# A nanobody against RsmD: CDR2 and CDR3 on a helix-and-strand surface

## The surface the binder covers

The target is RsmD from Bacillaceae, the enzyme that methylates guanine 966 of 16S ribosomal RNA; the chain shown may be one domain of it. The binder is a nanobody. Everything reported here, structures and effects alike, comes from a structure prediction model, and no binding has been measured.

Target sequence: MRVIAGDLKGRYIKTAKGLKTRPTSDKLKEAIFHKIGPFFDGGNCLDLFAGSGSLGIEAISRGVDHTVFIDQSIDAIRTIEQNVTQFNIKNKCEIYRNDAFRALHILSKKNMKFDLVLLDPPYDKINYGKLMKALENVDILNDNCIVYIEHRPDEKLSIRDGIFTIKDEKKINSTTSITILEKRKMGV

Starting nanobody sequence: EVQLLESGGGLVQPGGSLRLSCAASGRTASNLAYGWFRQAPGKGREFVATISLGGIITYYGDSVKGRFTISRDNSKNTAYLQMNSLRAEDTAVYYCAADPLYSPRGPNESFYEYWGQGTQVTVSS

Structure prediction before any mutation:
């Protein structure tokens, strides 16, 4: 697996042993960032189910100022630390080991705000409706924040009547769909 | 809630060594980045060292670089500060600090949520 574009283009990303989540393919990552980028002029990224950090590192390579990486697995955390060290980007990275719901509350208490949120949770281990509600309630999203979500095609996200506009939905294959949301601008 | 307990302080001659320990307990004690800070009499609190959750990223204050080493044992939820080539100016109360979020801003004491009571290190001839 490699960084597809930007300042780190072509660099190899180490993958964590023992992770039970499917790593994002180079082709899928290219398609994702074509839709949400392709490049960024600064901003803060949250990689909430980070794994090896592939998505959050790609965002940094494409111009995001900082990424916060979250994962429950110590093996994932160590892999992220190795990757950001070898790429000499550790000054752009904050790293946290916890479950996603506890992490969202802590980020809110630290008054952190994000312009890009990347959600690639492990299949059948997360209630997406509960996740989306938690994300709305903790007030960590800047206006016009882009949220990327990888999910099963039949997954119910429960985002109607909320703070998000659907920017794109696409079925990638029989097991995988992506949804891209934007947080509505407040007070306009 | 996390509690931190420092140990290993004491009296030591110049040029000597000490190892401080910081044992973490509580619900999330396995999920911490650690820092060491110190406060000499009449001075503000000074950053000494920090170590990331995975133990791969470390950072040291300029006054201790090359003499002090931070490490961790995740099986014991414990951080260590190995202090070598001690000098009189290293005399201080040493505090363990911890936070669930590792950040480059970790050298700033305000970023740490949890603090120990401190352990006295005295370097005297």
């Amino acid at each position: 697996m490699r960084v597809i574009a930007g300042d780190l283009k072509g660099r190899y990303i180490k993958t964590a042993k023992g992770l039970k989540t499917r790593p994002t393919s180079d082709k899928l990552k290219e398609a994702i960032f074509h839709k949400i980028g392709p490049f960024f002029d600064g901003g803060n990224c949250l990689d909430l189910f980070a794994g090896s950090g592939s998505l959050g590192i790609e965002a940094i390579s494409r111009g995001v100022d900082h990424t916060v990486f979250i994962d429950q697995s110590i093996d994932a955390i160590r892999t992220i630390e190795q990757n950001v060290t070898q790429f000499n980007i550790k000054n752009k990275c904050e790293i946290y080991r916890n479950d996603a719901f506890r992490a969202l509350h802590i980020l809110s208490k630290k008054n952190m705000k994000f312009d890009l949120v990347l959600l690639d949770p492990p299949y059948d281990k997360i209630n997406y409706g509960k996740l989306m509600k938690a994300l709305e309630n903790v007030d960590i999203l800047n206006d016009n924040c882009i949220v990327y979500i990888e999910h099963r095609p039949d997954e119910k996200l429960s985002i109607r009547d909320g703070i998000f506009t659907i920017k794109d939905e696409k079925k990638i294959n029989s097991t995988t769909s992506i949804t891209i949301l934007e947080k509505r601008k407040m007070g306009v | 809630e996390v509690q931190l307990l420092e140990s290993g302080g004491g009296l030591v001659q110049p040029g000597g060594s000490l190892r401080l320990s910081c044992a973490a307990s509580g619900r999330t004690a396995s999920n911490l980045a650690y820092g060491w800070f110190r406060q000499a009499p009449g001075k503000g609190r000074e950053f000494v060292a920090t170590i990331s959750l995975g133990g791969i990223i470390t950072y040291y204050g300029d006054s201790v670089k090359g003499r002090f080493t931070i490490s961790r044992d995740n099986s014991k939820n414990t951080a260590y500060l190995q202090m070598n080539s001690l000098r009189a100016e290293d005399t201080a109360v040493y505090y363990c600090a911890a936070d669930p979020l590792y950040s480059p801003r970790g050298p700033n004491e305000s970023f740490y949520e949890y603090w120990g009571q401190g352990t006295q290190v005295t370097v005297s001839s």

Residues are numbered sequentially along each chain, so the nanobody numbers follow no antibody scheme.

The binder covers a patch built from two target helices, a strand and nearby loops. One helix offers Ile77, Arg78, Glu81, Gln82 and Val84, and the other offers Lys110. The strand runs through Glu94, Ile95, Tyr96 and Arg97, while Lys90, Asn91 and Met112 sit in loops. The patch is therefore mixed, with greasy and aromatic surface set among strong charges of both signs.

In the starting model, the binder's CDR2 lies along the first helix. Ser52 hydrogen-bonds to target Glu81, Ile56 rests on Arg78, Glu81 and Gln82, and Ile57 sits between Glu81 and Lys90. CDR3 covers the strand. Binder Asp99 forms a salt bridge with target Lys110, Arg105 forms one with Glu94, and the residues between them line the surface around Tyr96. From CDR1, Asn31 hydrogen-bonds to Arg97.

## The middle of CDR3, along the target strand

The first step changes Leu101→Arg/Tyr102→Ile/Ser103→Ala, three neighbours in CDR3. Predicted binding is much weaker, and the starting design stays the best so far. Leu101 had rested on target Tyr96, Lys110 and Met112, Tyr102 had paired backbone to backbone with Ile95, and Ser103 had hydrogen-bonded to Glu94. With the changes, the model finds no dependable placement for the binder. A likely contributor is the positive charge of Arg101 arriving beside Lys110, but the three changes cannot be separated.

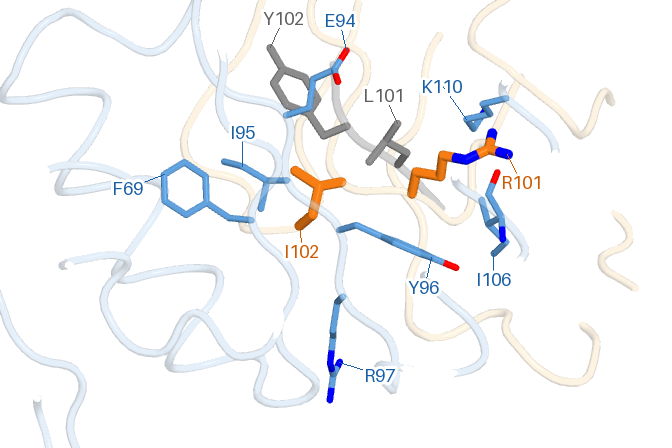
Close-up of Leu101→Arg and Tyr102→Ile laid onto the earlier design's pose, with the old side chains in gray, the new ones in orange and target residues including Glu94, Ile95, Tyr96 and Lys110 in blue. Dashes in these pictures mark polar contacts in a single prediction; the description keeps to bonds found in a majority of the models.

The next step changes Gly54→Ser in CDR2 together with Pro100→Leu/Tyr102→Phe in CDR3. This is a better predicted binder, and all three changes are carried forward. Gly54 had only a backbone hydrogen bond to target Glu81. Ser54 keeps it, adds a side-chain hydrogen bond to the same residue and touches Arg78. Leu100 stays against Tyr96, as Pro100 did, and Phe102 keeps the backbone pairing with Ile95. The extra polar contact from Ser54 may help, though the gain belongs to the set and not to any one member.

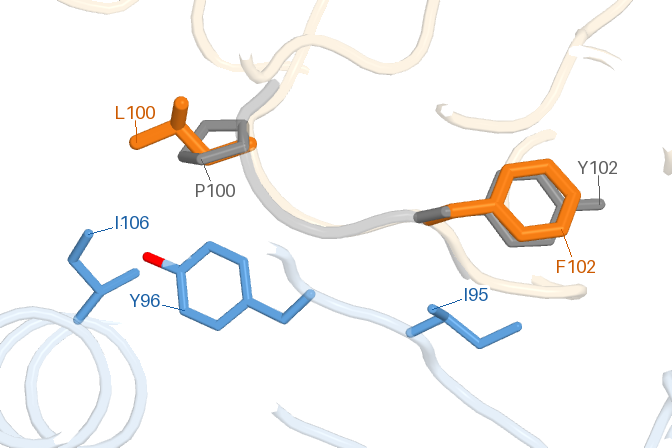
Close-up of Pro100→Leu and Tyr102→Phe, with target residues Ile95, Tyr96 and Ile106.

From this new best design, a step changes Phe102→Leu/Ser103→Arg. The modelled interaction gets much weaker, so neither change is kept. Phe102 had held the backbone pairing with target Ile95, and Ser103 had hydrogen-bonded to Glu94; the variant has no reliable modelled pose. Charge alone would not predict this, since an arginine could in principle suit Glu94. The much larger side chain at 103 may be hard to fit, and the loss of the aromatic ring at 102 may also matter.

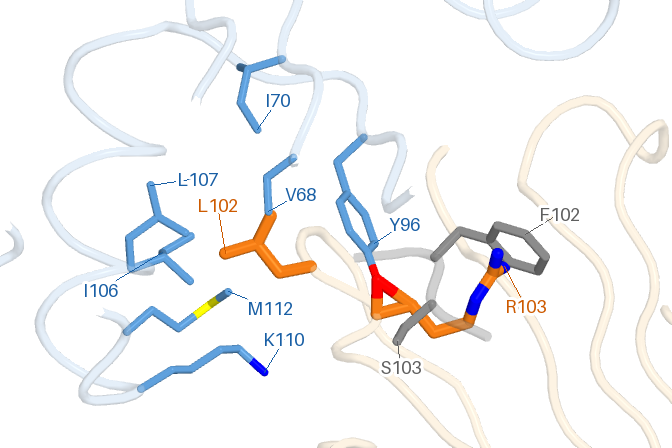
Close-up of Ser103→Arg and Phe102→Leu, with target residues including Val68, Tyr96, Ile106 and Lys110.

## CDR2 against the first helix: positions 56 and 57

Here a single change, Ile57→Lys, is made in CDR2. The result is a much poorer predicted binder, and isoleucine stays. Ile57 lies against target Glu81 and Lys90, and with lysine the model can no longer place the binder with confidence. Putting a positive charge near Lys90 probably costs more than any attraction to Glu81 returns.

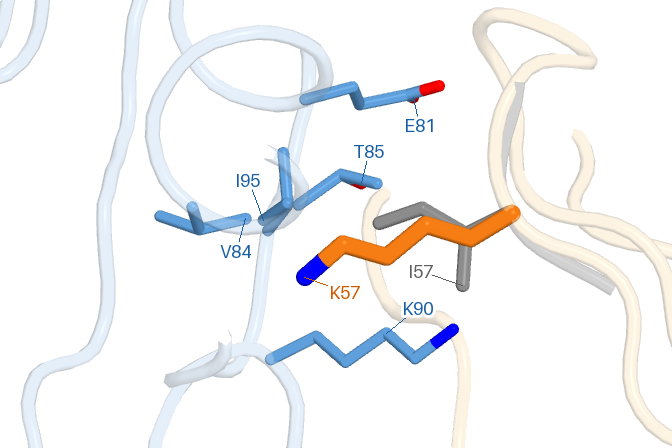
Close-up of Ile57→Lys laid onto the earlier design's pose, with target residues including Glu81, Val84 and Lys90.

One residue earlier, the change is Ile56→Tyr. Predicted binding is essentially unchanged, and the best design so far keeps its isoleucine. Ile56 makes a backbone hydrogen bond to target Glu81 and rests on Glu81 and Gln82. Tyr56 loses that hydrogen bond but spreads over Arg78, Glu81, Gln82 and Thr85. Nearby, binder Leu53 shifts from Arg97 towards Ile77 and Tyr96, and Arg105 gains contact with Asn91. The wider contact of the larger ring may offset the lost hydrogen bond.

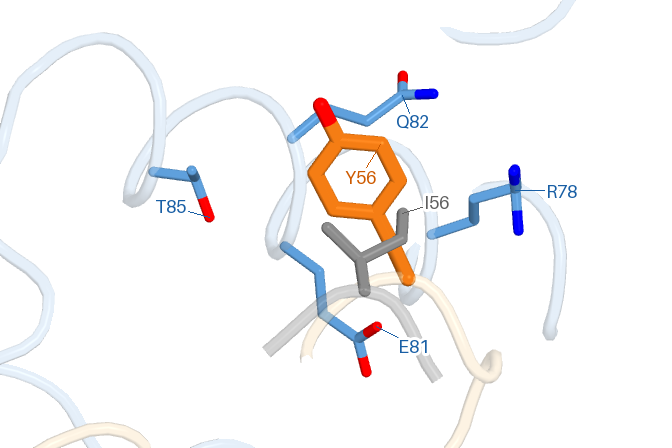
Close-up of Ile56→Tyr, with target residues Arg78, Glu81, Gln82 and Thr85.

The same position is then changed Ile56→Arg. Predicted binding is much weaker, and the change is dropped. The contacts of Ile56 with Glu81 and Gln82 give way to a model without a trustworthy pose. Since tyrosine is tolerated here, bulk alone is an unlikely cause; the positive charge, close to target Arg78, is a more plausible one.

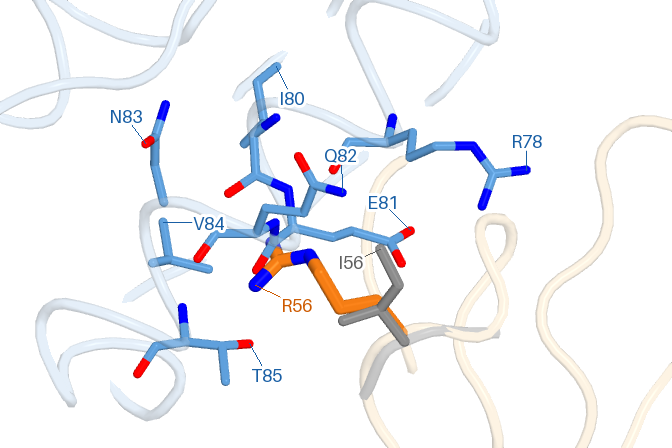
Close-up of Ile56→Arg laid onto the earlier design's pose, with target residues including Arg78, Glu81, Gln82 and Thr85.

A further step pairs Ile56→Lys with Phe111→Tyr, the second change lying near the end of CDR3. The pair is a much poorer predicted binder and is not adopted. Ile56 again loses its modelled contacts with Glu81 and Gln82, while Phe111 had made only light contact with target Lys110. Lysine brings the same charge as arginine beside Arg78, which may explain much of the loss, although this step does not isolate it.

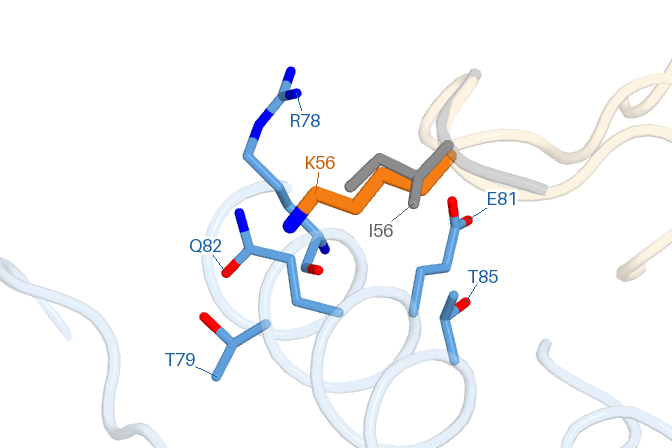
Close-up of Ile56→Lys laid onto the earlier design's pose, with target residues including Arg78, Glu81, Gln82 and Thr85.

## The rest of CDR2: positions 52 and 55

At the start of the loop, the change is Ser52→Asn. The modelled interaction gets much weaker, and serine remains. Ser52 hydrogen-bonds to target Glu81 through its side chain, and with asparagine no pose is predicted reliably. Asparagine can also form hydrogen bonds, so lost polarity is not the issue; its larger size may be.

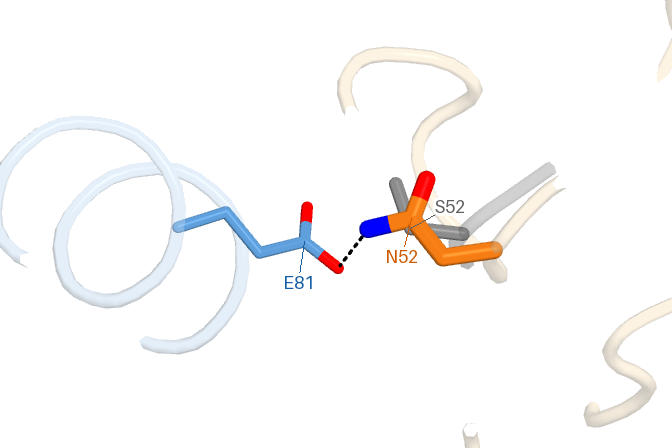
Close-up of Ser52→Asn, with target residue Glu81.

Next come Gly55→Tyr/Ile57→Val. This pair is a much poorer predicted binder, and both residues revert. Gly55 only grazes target Glu81, whereas Ile57 lies against Glu81 and Lys90. Valine is just slightly smaller than isoleucine and equally greasy, so the bulky tyrosine in place of glycine is the likelier source of trouble, but the step cannot prove it.

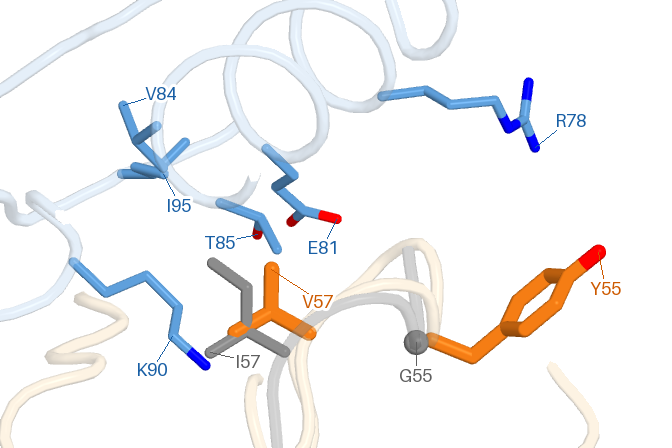
Close-up of Ile57→Val and Gly55→Tyr, with target residues including Arg78, Glu81, Val84 and Lys90.

Another CDR2 pair is Ser52→Ile/Ile56→Val. Predicted binding is much weaker, and the best design so far stands. Ser52 had its hydrogen bond to target Glu81, and Ile56 had its backbone hydrogen bond to the same residue plus contact with Gln82. Isoleucine at 52 cannot make a side-chain hydrogen bond, which probably hurts beside a charged glutamate. How much the smaller valine contributes is unknown.

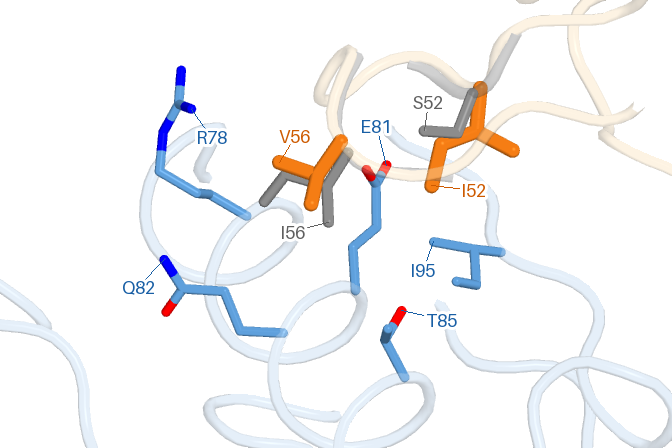
Close-up of Ile56→Val and Ser52→Ile laid onto the earlier design's pose, with target residues including Arg78, Glu81, Gln82 and Thr85.

## Position 101 and its neighbours

This step joins Gly55→Ser in CDR2 with Leu101→Gly in CDR3. The modelled interaction becomes much weaker, and neither change is retained. Leu101 rests on target Glu94, Tyr96 and Lys110, while Gly55 makes only slight contact with Glu81. Glycine at 101 has no side chain to cover Tyr96, a plausible main cause, though the serine at 55 is untested alone.

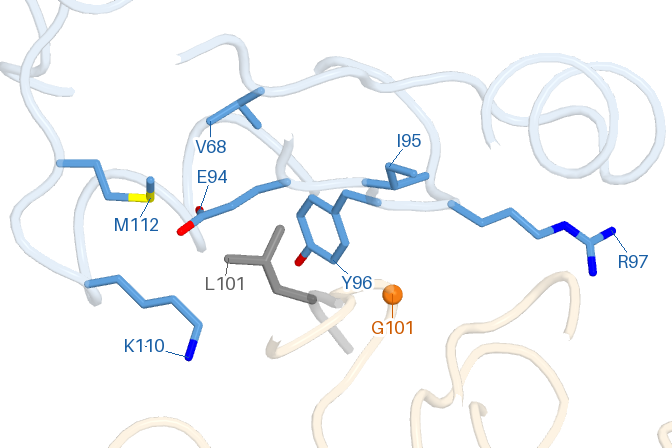
Close-up of Leu101→Gly laid onto the earlier design's pose, with target residues including Glu94, Tyr96, Lys110 and Met112.

Leu101 is next changed by itself, Leu101→Ile. Predicted binding is much stronger, and isoleucine is carried forward. Ile101 still lies against target Tyr96 and Lys110 but no longer reaches Glu94 in this model. The side chain stays greasy, which suits Tyr96, yet the listed contacts do not explain why so small a change of shape should bring so large a gain.

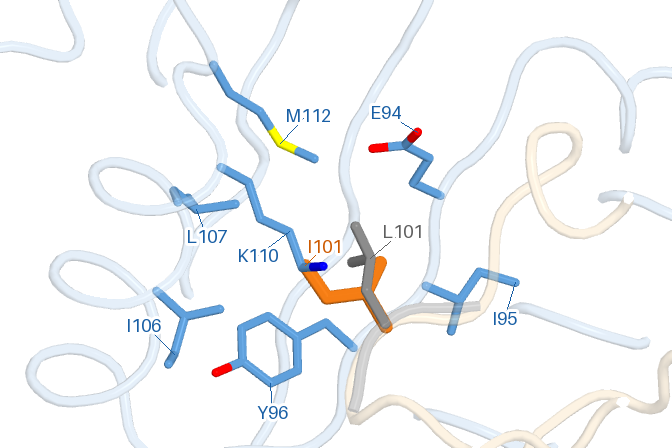
Close-up of Leu101→Ile, with target residues including Glu94, Tyr96, Ile106 and Lys110.

With Ile101 in place, the following step changes Leu53→Met in CDR2 and Phe102→Leu in CDR3. The outcome is a much poorer predicted binder, and the earlier residues stay. Leu53 makes a backbone hydrogen bond to target Glu81 and rests on Arg97; Phe102 pairs through its backbone with Ile95. The confident arrangement disappears. Both new side chains are still greasy, so loss of the aromatic ring at 102 is one possible reason, with the part played by Met53 unresolved.

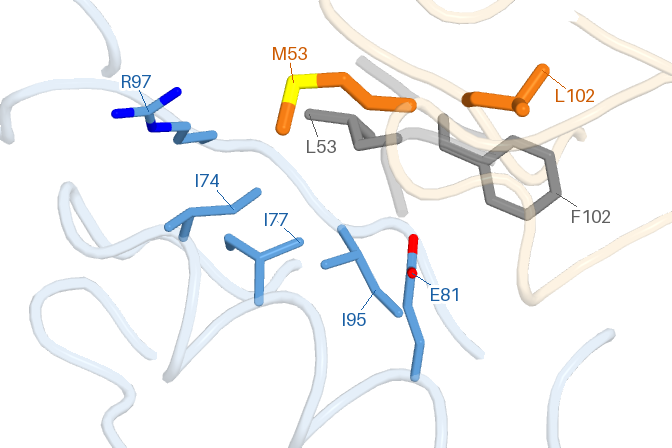
Close-up of Leu53→Met and Phe102→Leu, with target residues including Ile77, Glu81, Ile95 and Arg97.

## The edges of the interface: positions 59, 106 and 111

Near the end of CDR3, Phe111→Tyr is now made alone. It is a poorer predicted binder, by a plain but not drastic margin, and phenylalanine is kept. Residue 111 touches target Lys110 only lightly before and after. The differences lie elsewhere: Leu53 moves from Arg97 to Ile95, and Ile56 loses its backbone hydrogen bond to Glu81. The added hydroxyl may be unwelcome at 111, but the contacts do not show how it would disturb CDR2.

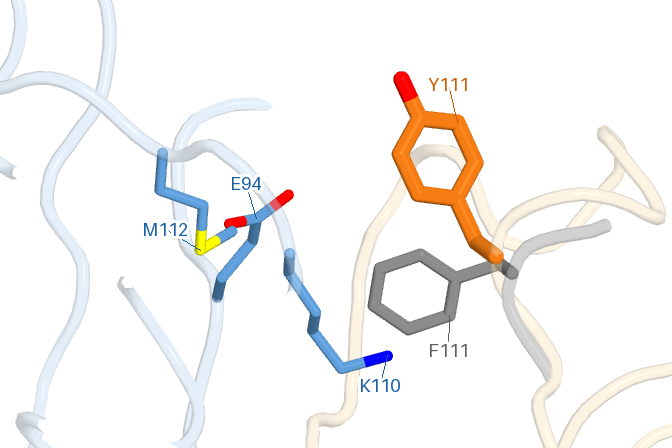
Close-up of Phe111→Tyr, with target residues Glu94, Lys110 and Met112.

The step after that changes Tyr59→Asp at the end of CDR2 and Gly106→Asn in CDR3. Predicted binding is stronger, and both changes join the best design so far. Tyr59 had rested on target Lys90; Asp59 still does and adds a salt bridge to it. Asn106 reaches Glu94 only faintly, where Gly106 had no steady contact. Ser52 now touches Glu81, Ile57 reaches Val84, and the backbone of Thr58 hydrogen-bonds to Lys90. In exchange, Ser54 loses its side-chain hydrogen bond to Glu81, and Pro104 leaves Asn91. The opposite charges of Asp59 and Lys90 offer a sensible reason for the gain, though Asn106 could contribute.

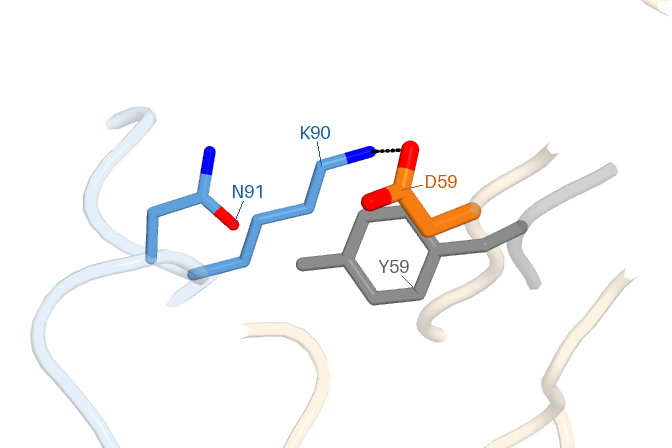
Close-up of Tyr59→Asp, with target residues Lys90 and Asn91.

The next step changes Ser52→Lys/Asp59→Gln/Phe111→Ser. The modelled interaction gets much weaker, and all three are rejected. Ser52 had hydrogen-bonded to target Glu81, Asp59 had its salt bridge with Lys90, and Phe111 had covered Lys110 and Met112 while its backbone hydrogen-bonded to Lys110. Neutral glutamine cannot form the salt bridge, and serine is too small to replace the ring of phenylalanine. Either loss could matter, and the step does not divide the blame.

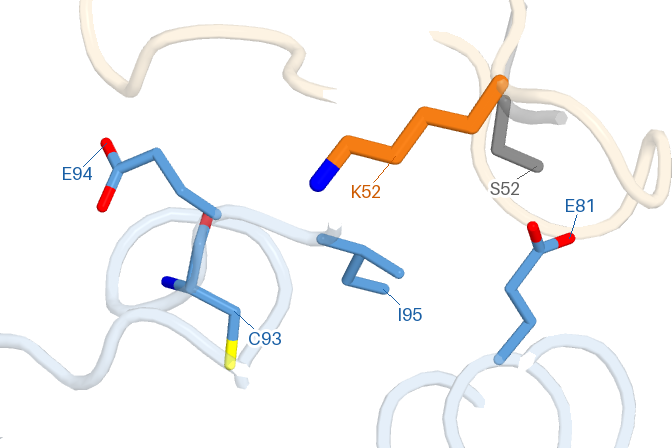
Close-up of Ser52→Lys laid onto the earlier design's pose, with target residues including Glu81, Glu94 and Ile95.

That completes the steps. The overall best design is the one reached with Tyr59→Asp/Gly106→Asn. It also carries Gly54→Ser, Pro100→Leu, Leu101→Ile and Tyr102→Phe, and its predicted binding is much stronger than that of the starting nanobody.

Final nanobody sequence: EVQLLESGGGLVQPGGSLRLSCAASGRTASNLAYGWFRQAPGKGREFVATISLSGIITDYGDSVKGRFTISRDNSKNTAYLQMNSLRAEDTAVYYCAADLIFSPRNPNESFYEYWGQGTQVTVSS

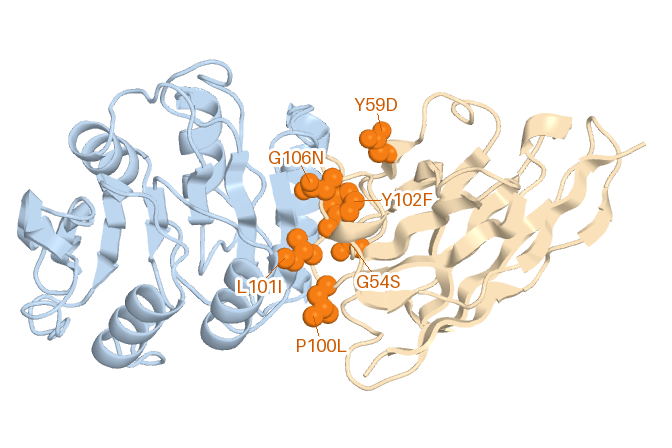
The whole final complex, with the target in pale blue, the binder in pale orange and the side chains that differ from the start as orange spheres.

## What this target wants from a binder

The predictions favor a CDR2 that fits closely along the helix around target Glu81. Position 52 calls for a small polar residue: serine is kept, asparagine fails alone, and isoleucine and lysine fail in combinations. Position 56 accepts isoleucine or tyrosine but not arginine, and lysine fails there alongside another change. Position 57 favors isoleucine over lysine, near Lys90. Glycine is the safe choice at 55, although its replacements were never tested alone. Serine at 54 and aspartate at 59 both belong to improved sets, and aspartate has the clearer rationale, an opposite charge facing Lys90.

In CDR3, position 101 wants a greasy, branched side chain against Tyr96, with isoleucine clearly preferred to leucine. Arginine and glycine there appear only in failed combinations. Position 102 seems to want an aromatic residue; phenylalanine sits in every improved design, and both leucine variants fail, each time with a partner change. Serine at 103 and leucine at 53 are best left alone, on similarly shared evidence. Phenylalanine suits 111 better than tyrosine. The salt bridges from binder Asp99 to Lys110 and from Arg105 to Glu94 persist in the final model and deserve keeping, though neither was tested by change.

Above all, the predictions warn against adding positive charge to the middle of CDR2. Target Glu81 looks inviting, but Arg78 and Lys90 lie close by, and no added lysine or arginine improves the predicted binding.